Target, a phage portal protein (possibly a single domain of it): MTIIERIADELARLFPDATIYTENQADGFQEPSFFIEKIDTSEAPEMFDRQYRKYAYQVIYFPDPDNPKTDMERVEDYLLSGLLELKNFAPLRHIQVTQQEDNTLIYQFEVWGRFYPDKKDEIKLNNEEVKGNIK

Starting minibinder, 92 residues: MTLKDILLLMVMQGDPILYMPNGQGDLTEEQIEEWKEDRAELKKLVQKHKSEVKEFAEKGPEAVGLDKNDSDIKEVYKFFKKNPKIVDYFLN

Predicted starting complex, target first:
Amino acid sequence: MTIIERIADELARLFPDATIYTENQADGFQEPSFFIEKIDTSEAPEMFDRQYRKYAYQVIYFPDPDNPKTDMERVEDYLLSGLLELKNFAPLRHIQVTQQEDNTLIYQFEVWGRFYPDKKDEIKLNNEEVKGNIK
Amino acid sequence: MTLKDILLLMVMQGDPILYMPNGQGDLTEEQIEEWKEDRAELKKLVQKHKSEVKEFAEKGPEAVGLDKNDSDIKEVYKFFKKNPKIVDYFLN
Repeated sequence: MTIIERIADELARLFPDATIYTENQADGFQEPSFFIEKIDTSEAPEMFDRQYRKYAYQVIYFPDPDNPKTDMERVEDYLLSGLLELKNFAPLRHIQVTQQEDNTLIYQFEVWGRFYPDKKDEIKLNNEEVKGNIK
Repeated sequence: MTLKDILLLMVMQGDPILYMPNGQGDLTEEQIEEWKEDRAELKKLVQKHKSEVKEFAEKGPEAVGLDKNDSDIKEVYKFFKKNPKIVDYFLN
């Protein structure tokens, strides 16, 4: 399950009737709707042969055009109360919320992750693989 | 390696929820063992800086010359407050 799919699952839980897009829409987005977009990936400090990464995402909300400010305030409150982690995966970090002058709501965050590439099996052939103690 | 780097590693390596092997999800049994070994090695590094890390935990980032408004430092401090057992593992 991708990070975008996990974000979509959390949004569907919080907003069961919402339209959620994960791809840009050439014909425009329904109003109201959510659009989930990856912003970038950056590196964190490294130790060992691990890659530590910060994945930046945003959830864009296009509000009800009849009551955009009231709708954005309601959605902002739900997001700040309920979109704080990806269940059984990772907490959301650096959460920032902005209501734009063009009547969109931007909910930005990062997911921090460890990468363990499959090079363990290659290193294993040099013997002396050390297993850590169980905790 | 700076104090900030060590503190960030405590989050990145110490949190058992943070695993993304090749971007795919749960760690294998072997990768879990590597994670435990890496965490134990990080503990040794943290012990060399124990007084600074403890002061950060007790008195906050400015007490150790870190910027309280740095977004990464804010996240580390929240992690410390939410996960006292993990922090205690590294300090003891």

The site combined strands and loops. Binder helix 1 lay against target Pro45, Met47, Tyr52 and Trp112; helix 2 ran past target Phe48, Arg50, Arg114 and Tyr116; and helix 3 brought acidic side chains to target Lys54, Arg93 and His94. All structures and effects on binding described here were predicted computationally, not measured at the bench. Each candidate carried binder substitutions and was compared with its parent, the best design up to then.

The first candidate, p.Lys36Leu + p.Leu45Val, left the modelled interface much as it was. In helix 2, the shorter Val45 still reached target Met47, while neither residue at position 36 engaged the target steadily. The starting design remained the parent.

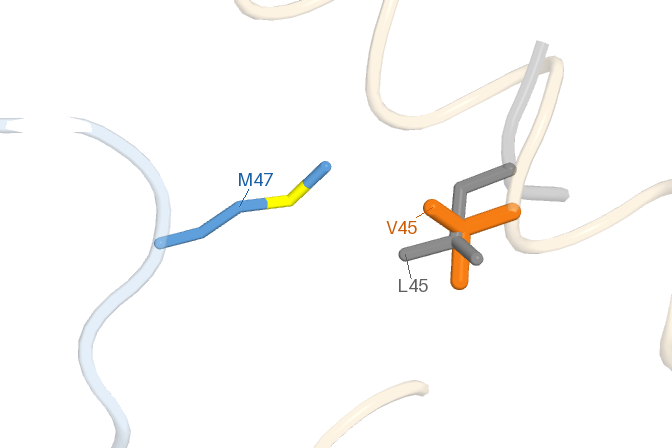
The p.Leu45Val substitution beside target Met47, with the old side chain gray, the new one orange and target residues blue. These views use one predicted model apiece and draw its polar contacts as dashes; the description keeps to bonds found in a majority of the models.

With p.Glu37Arg + p.Asp72Pro, the modelled interface deteriorated sharply, and the binder could no longer be placed reliably. Glu37 had no regular partner, but Asp72 in helix 3 had paired with target Lys54, hydrogen-bonded to His94 and rested on Trp112. Proline removes the charge and can distort a helix, making it the likelier culprit.

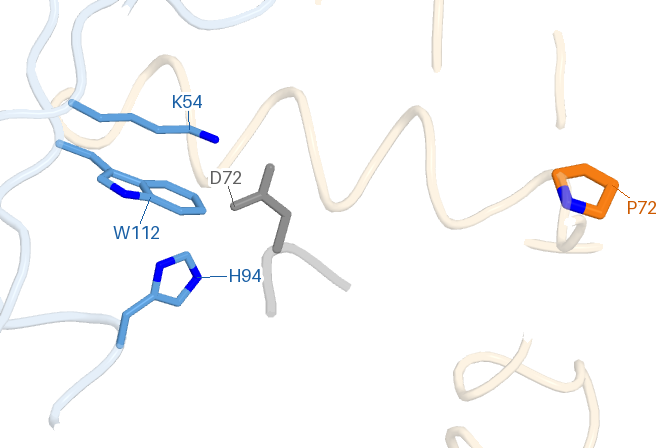
The p.Asp72Pro substitution overlaid on the parent's pose, with target Lys54, His94 and Trp112.

The pair p.Leu9His + p.Asp15Glu made no appreciable difference, although the pose shifted. In helix 1, His9 kept leucine's packing against target Met47 and Tyr52, and hydrogen-bonded to the Pro45 backbone instead of packing there. Binder Glu15 preserved the salt bridge to target Arg93 but lost a backbone hydrogen bond with Arg114.

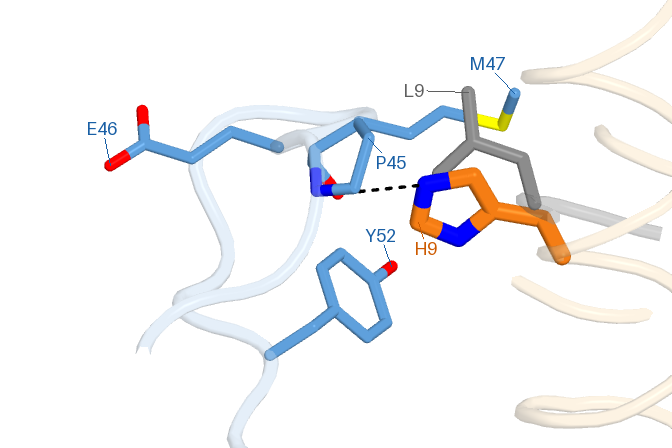
The p.Leu9His substitution among target Pro45, Glu46, Met47 and Tyr52.

After p.Asn22His + p.Glu75Leu, the modelled interface deteriorated severely, leaving no trustworthy pose. Loop residue Asn22 had only grazed target Phe115. Glu75 in helix 3 had lain against target Arg93, His94 and Trp112, pairing with the arginine and hydrogen-bonding to the histidine backbone. Leucine can supply neither polar interaction, which plausibly explained the loss.

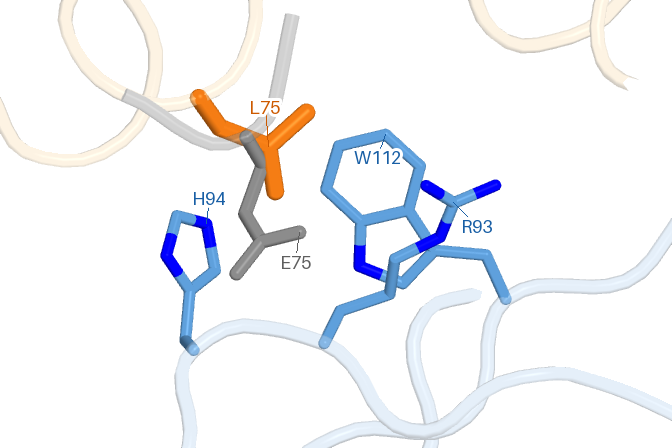
The p.Glu75Leu substitution with target Arg93, His94 and Trp112.

The modelled interface held level with p.Asn22Glu + p.Leu27Pro. In a shifted pose, Glu22 met target Thr2, while Pro27 gave up leucine's contact with target Tyr116. Binder Met20 and Gln24, in the same loop, took up contacts with that tyrosine, perhaps compensating.

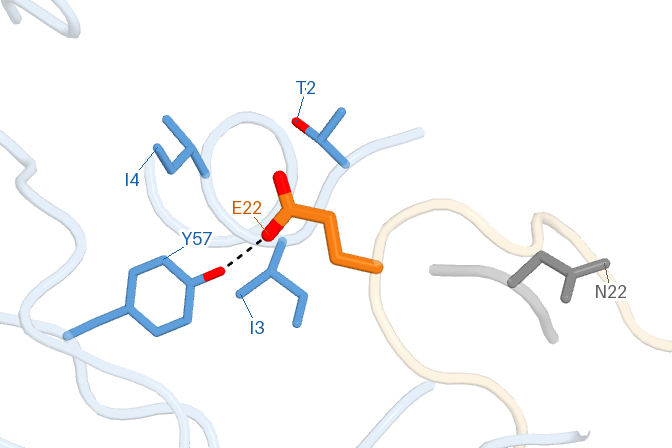
The p.Asn22Glu substitution near target Thr2, Ile3, Ile4 and Tyr57, with the parent overlaid on the new pose.

Candidate p.Trp35Glu + p.Asp38Gly came out about even with the parent. Like tryptophan, Glu35 in helix 2 lay against target Arg114 and Tyr116, and it added a salt bridge to the former and a hydrogen bond to the latter. Binder Gly38 surrendered packing on target Phe48, and target Arg50 lost its ion pairs with binder positions 34 and 38. Gains and losses may have cancelled.

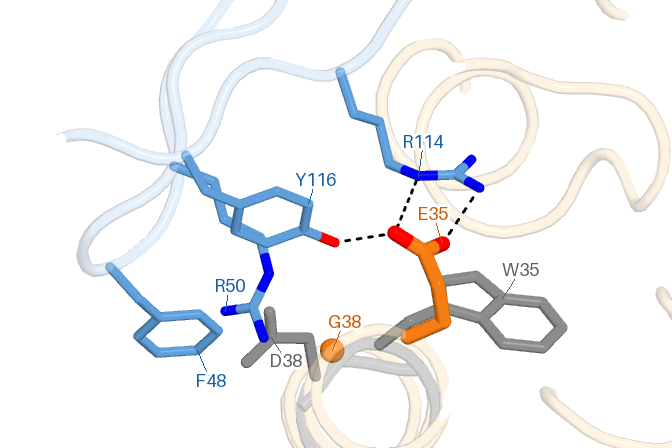
The p.Trp35Glu + p.Asp38Gly substitutions facing target Phe48, Arg50, Arg114 and Tyr116.

For p.Leu8Ile + p.Glu34Tyr, the modelled interface neither improved nor deteriorated. The pose moved, and Ile8 in helix 1 kept target Pro45 but let go of Trp112. Binder Tyr34 still leaned on target Arg50 without glutamate's salt bridge, suggesting that this ion pair was dispensable here.

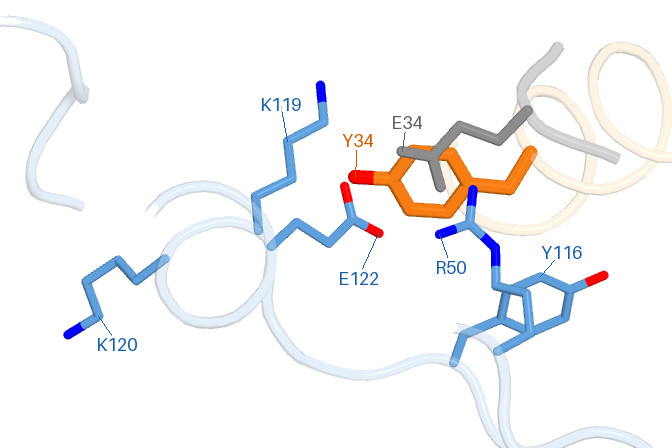
The p.Glu34Tyr substitution with target Arg50, Tyr116, Lys119, Lys120 and Glu122.

Introducing p.Glu33Ala + p.Tyr89Phe had essentially no effect. These positions, in helices 2 and 4, made no lasting contact with the target before or after.

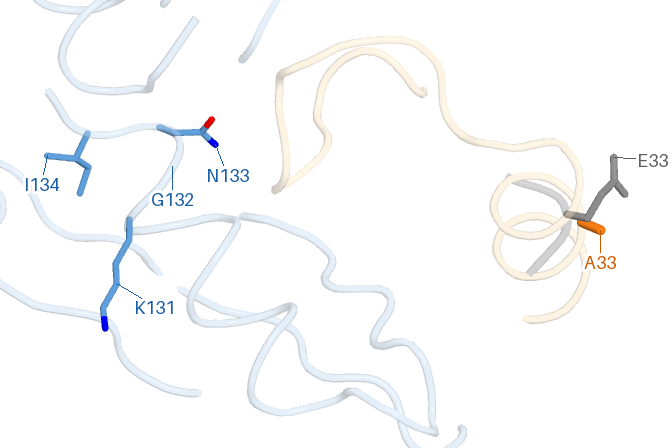
The p.Glu33Ala substitution with target Lys131, Gly132, Asn133 and Ile134.

With p.Met20Gly + p.Glu41Met, the modelled interface improved, and this candidate became the parent. Met41 in helix 2 kept the contact with target Phe48, offering the ring a nonpolar neighbour in place of a carboxylate. Loop residue Met20 had brushed target Phe89, Arg114 and Tyr116; glycine brushed only Phe89. As the pose shifted, target Arg114 gained a salt bridge with binder Asp38 and lost backbone hydrogen bonds with binder Met12 and Asp15. Either substitution could have been responsible.

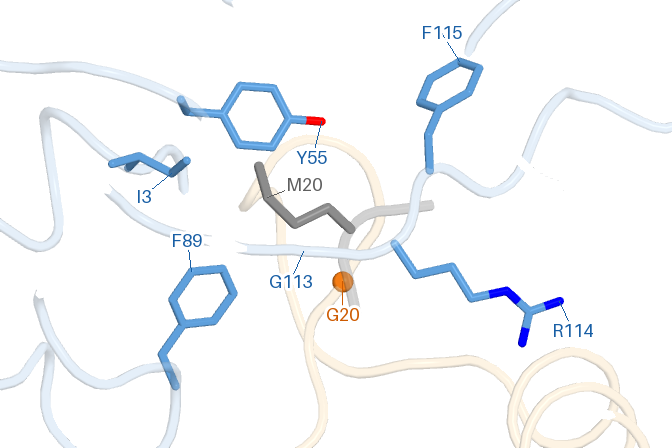
The p.Met20Gly substitution with target Ile3, Tyr55, Phe89, Gly113, Arg114 and Phe115.

The modelled interface deteriorated greatly under p.Tyr19Trp + p.Glu30Asp + p.Asp38Trp, and no dependable pose emerged. In the parent, binder Tyr19 had rested on target Phe89, binder Glu30 had paired with target Lys119, and binder Asp38 with target Arg50 and Arg114. A bulky indole may have fitted poorly by those arginines, though the larger ring at 19 or shorter acid at 30 could also have contributed.

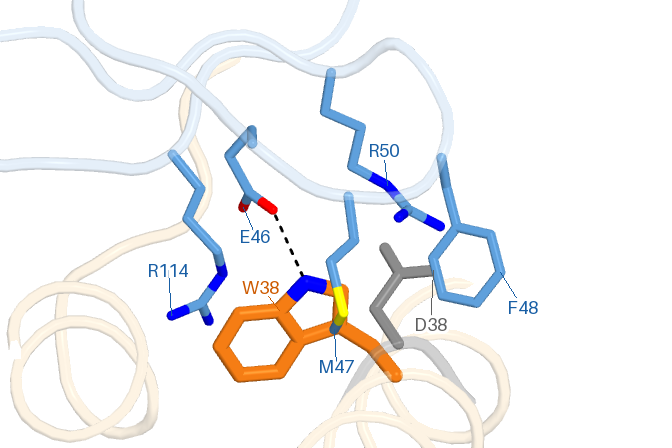
The p.Asp38Trp substitution among target Glu46, Met47, Phe48, Arg50 and Arg114.

Next, p.Pro16Leu + p.Asn83His improved the modelled interface, and both were carried forward. Neither position touched the target consistently, so direct contacts did not explain the gain. Removing proline may have relaxed helix 1: in the shifted pose, binder Asp15 met target Pro91, and binder Tyr19 reached target Asn88 and hydrogen-bonded to Glu85.

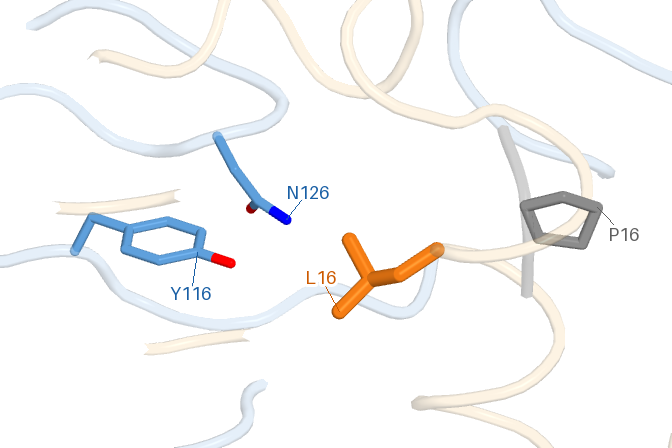
The p.Pro16Leu substitution with target Tyr116 and Asn126.

Combining p.Met41Gln + p.Ser51Asp + p.Glu62Lys made the modelled interface deteriorate steeply, with the binder's placement left uncertain. Only Met41 had a steady partner, target Phe48. Polar glutamine might suit that ring less well, but glutamate had supported a pose there earlier, so the charge changes at binder positions 51 and 62 could not be dismissed.

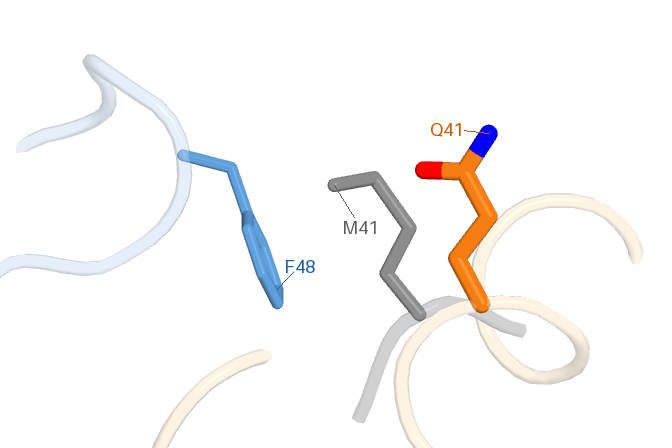
The p.Met41Gln substitution overlaid on the parent's pose, beside target Phe48.

Candidate p.Thr2Ser + p.Trp35Tyr + p.Ser51Ala improved the modelled interface and took over as parent. Binder Trp35 had by now only skimmed target Tyr116, whereas the smaller tyrosine settled against both Arg114 and Tyr116. That was the most visible explanation, although alanine at 51 might have stabilized helix 2. Binder positions 2 and 51 had no steady partners in either design.

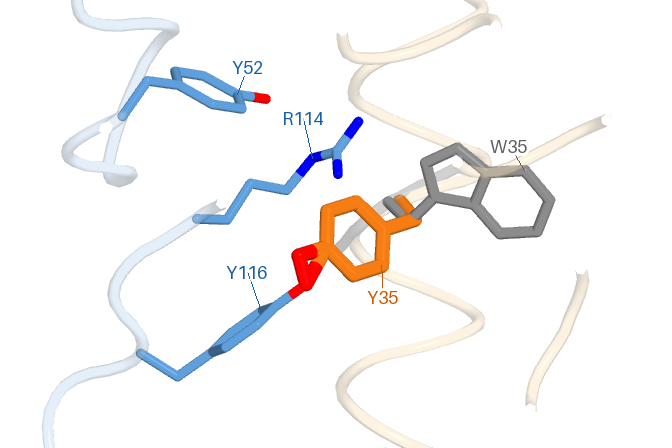
The p.Trp35Tyr substitution with target Tyr52, Arg114 and Tyr116.

With p.Leu8Ile + p.Gly20Gln + p.Tyr89Phe, the modelled interface deteriorated badly and yielded no credible pose. Only Leu8 had been in steady contact, with target Pro45 and Trp112. Since Ile8 and Phe89 had been tolerated in the starting binder, suspicion fell on Gln20. The loop had once accommodated methionine, but might have come to rely on glycine's flexibility in the newer pose.

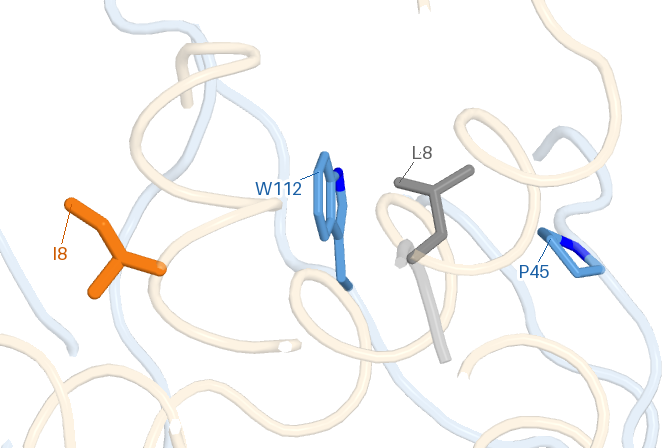
The p.Leu8Ile substitution overlaid on the parent's pose, with target Pro45 and Trp112.

The set p.Asp15Leu + p.Glu30Arg + p.Glu34Ser brought a large deterioration, and the complex could not be modelled with confidence. These binder acids had paired with target Arg93, Lys119 and Arg50, respectively. The bridge from position 34 had seemed expendable earlier, but removing them all while putting arginine near a lysine probably spoiled the charge match.

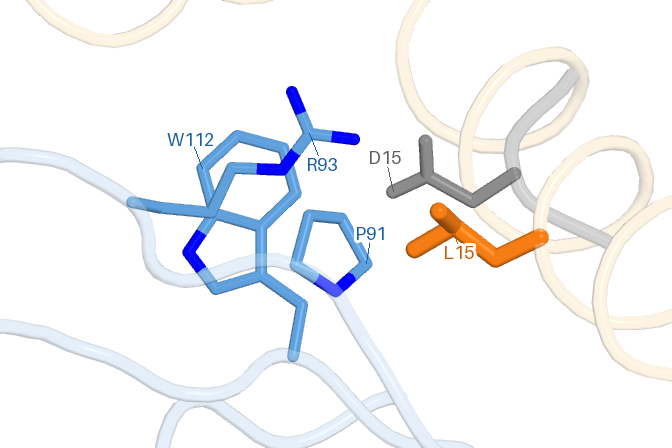
The p.Asp15Leu substitution beside target Pro91, Arg93 and Trp112.

Under p.Asp38Ile + p.Met41Val + p.Phe79Arg, the modelled interface deteriorated markedly, though a pose survived. Ile38 still touched target Phe48 and Arg50 but lost the salt bridge and the Met47 contact, while binder Val41 stayed on target Phe48. In helix 3, Phe79 had hardly reached target Arg93; its replacement lay on target Pro91 and brought a positive charge close to Arg93. Poorer electrostatics seemed a reasonable reading.

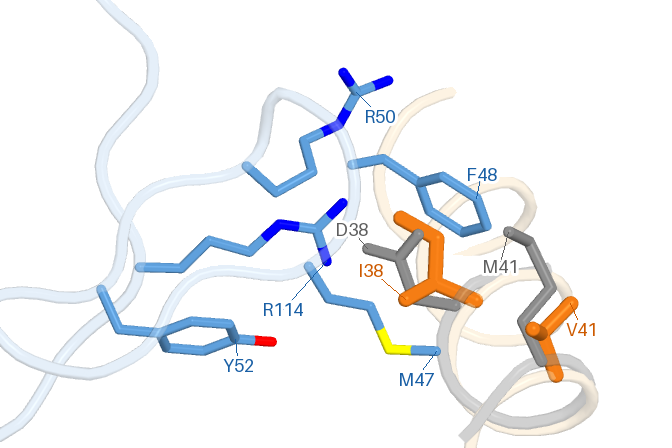
The p.Asp38Ile + p.Met41Val substitutions with target Met47, Phe48, Arg50, Tyr52 and Arg114.

For p.Gly20Gln + p.Glu29Pro + p.Ile32Val, the modelled interface deteriorated heavily, with no convincing placement. None of these positions had held the target steadily, so contacts offered no explanation. Gln20 was again suspect, but proline and valine could also have unsettled helix 2.

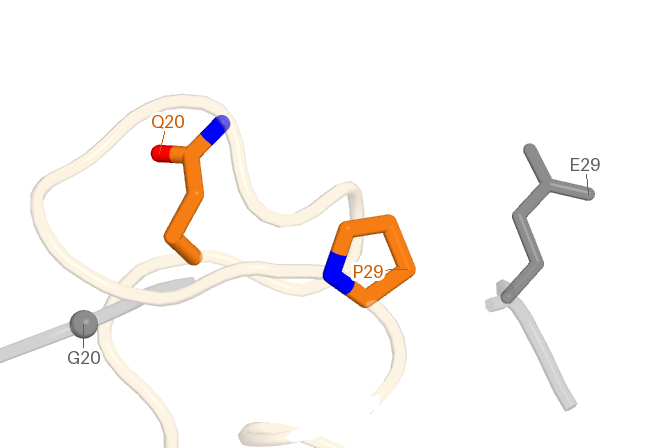
The p.Gly20Gln + p.Glu29Pro substitutions overlaid on the parent's pose.

The best design overall carried p.Thr2Ser + p.Pro16Leu + p.Met20Gly + p.Trp35Tyr + p.Glu41Met + p.Ser51Ala + p.Asn83His. Its interface was confidently predicted and greatly improved over the start.

Final sequence: MSLKDILLLMVMQGDLILYGPNGQGDLTEEQIEEYKEDRAMLKKLVQKHKAEVKEFAEKGPEAVGLDKNDSDIKEVYKFFKKHPKIVDYFLN

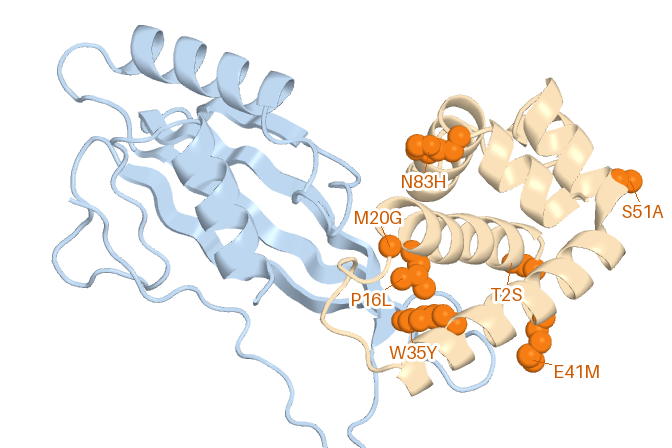
The final complex, with the target pale blue, the binder pale orange and side chains that differ from the start as orange spheres.

The predictions favored a nonpolar centre flanked by acids. Binder Leu8, Leu9, Val11 and Met12 covered the target patch of Pro45, Met47, Tyr52 and Trp112, with isoleucine tolerated at 8 and histidine at 9 in the starting background. Around them, binder Asp15 and Glu75 paired with target Arg93, binder Asp72 with target Lys54, binder Glu34 and Asp38 with target Arg50, and binder Glu30 with target Lys119. The preferred design also set Tyr19 along the target loop from Glu85 to Pro91, binder Tyr35 against target Arg114 and Tyr116, and binder Met41 on target Phe48. It had glycine at 20 and leucine at 16, the latter ultimately touching target Arg114.

The predictions argued against proline at binder position 72, leucine at 75, bulky hydrophobic residues at 38, glutamine at 20, positive charge near the target's basic residues, and stripping several acids at once. Because substitutions always came in groups, each single-position preference remained an inference.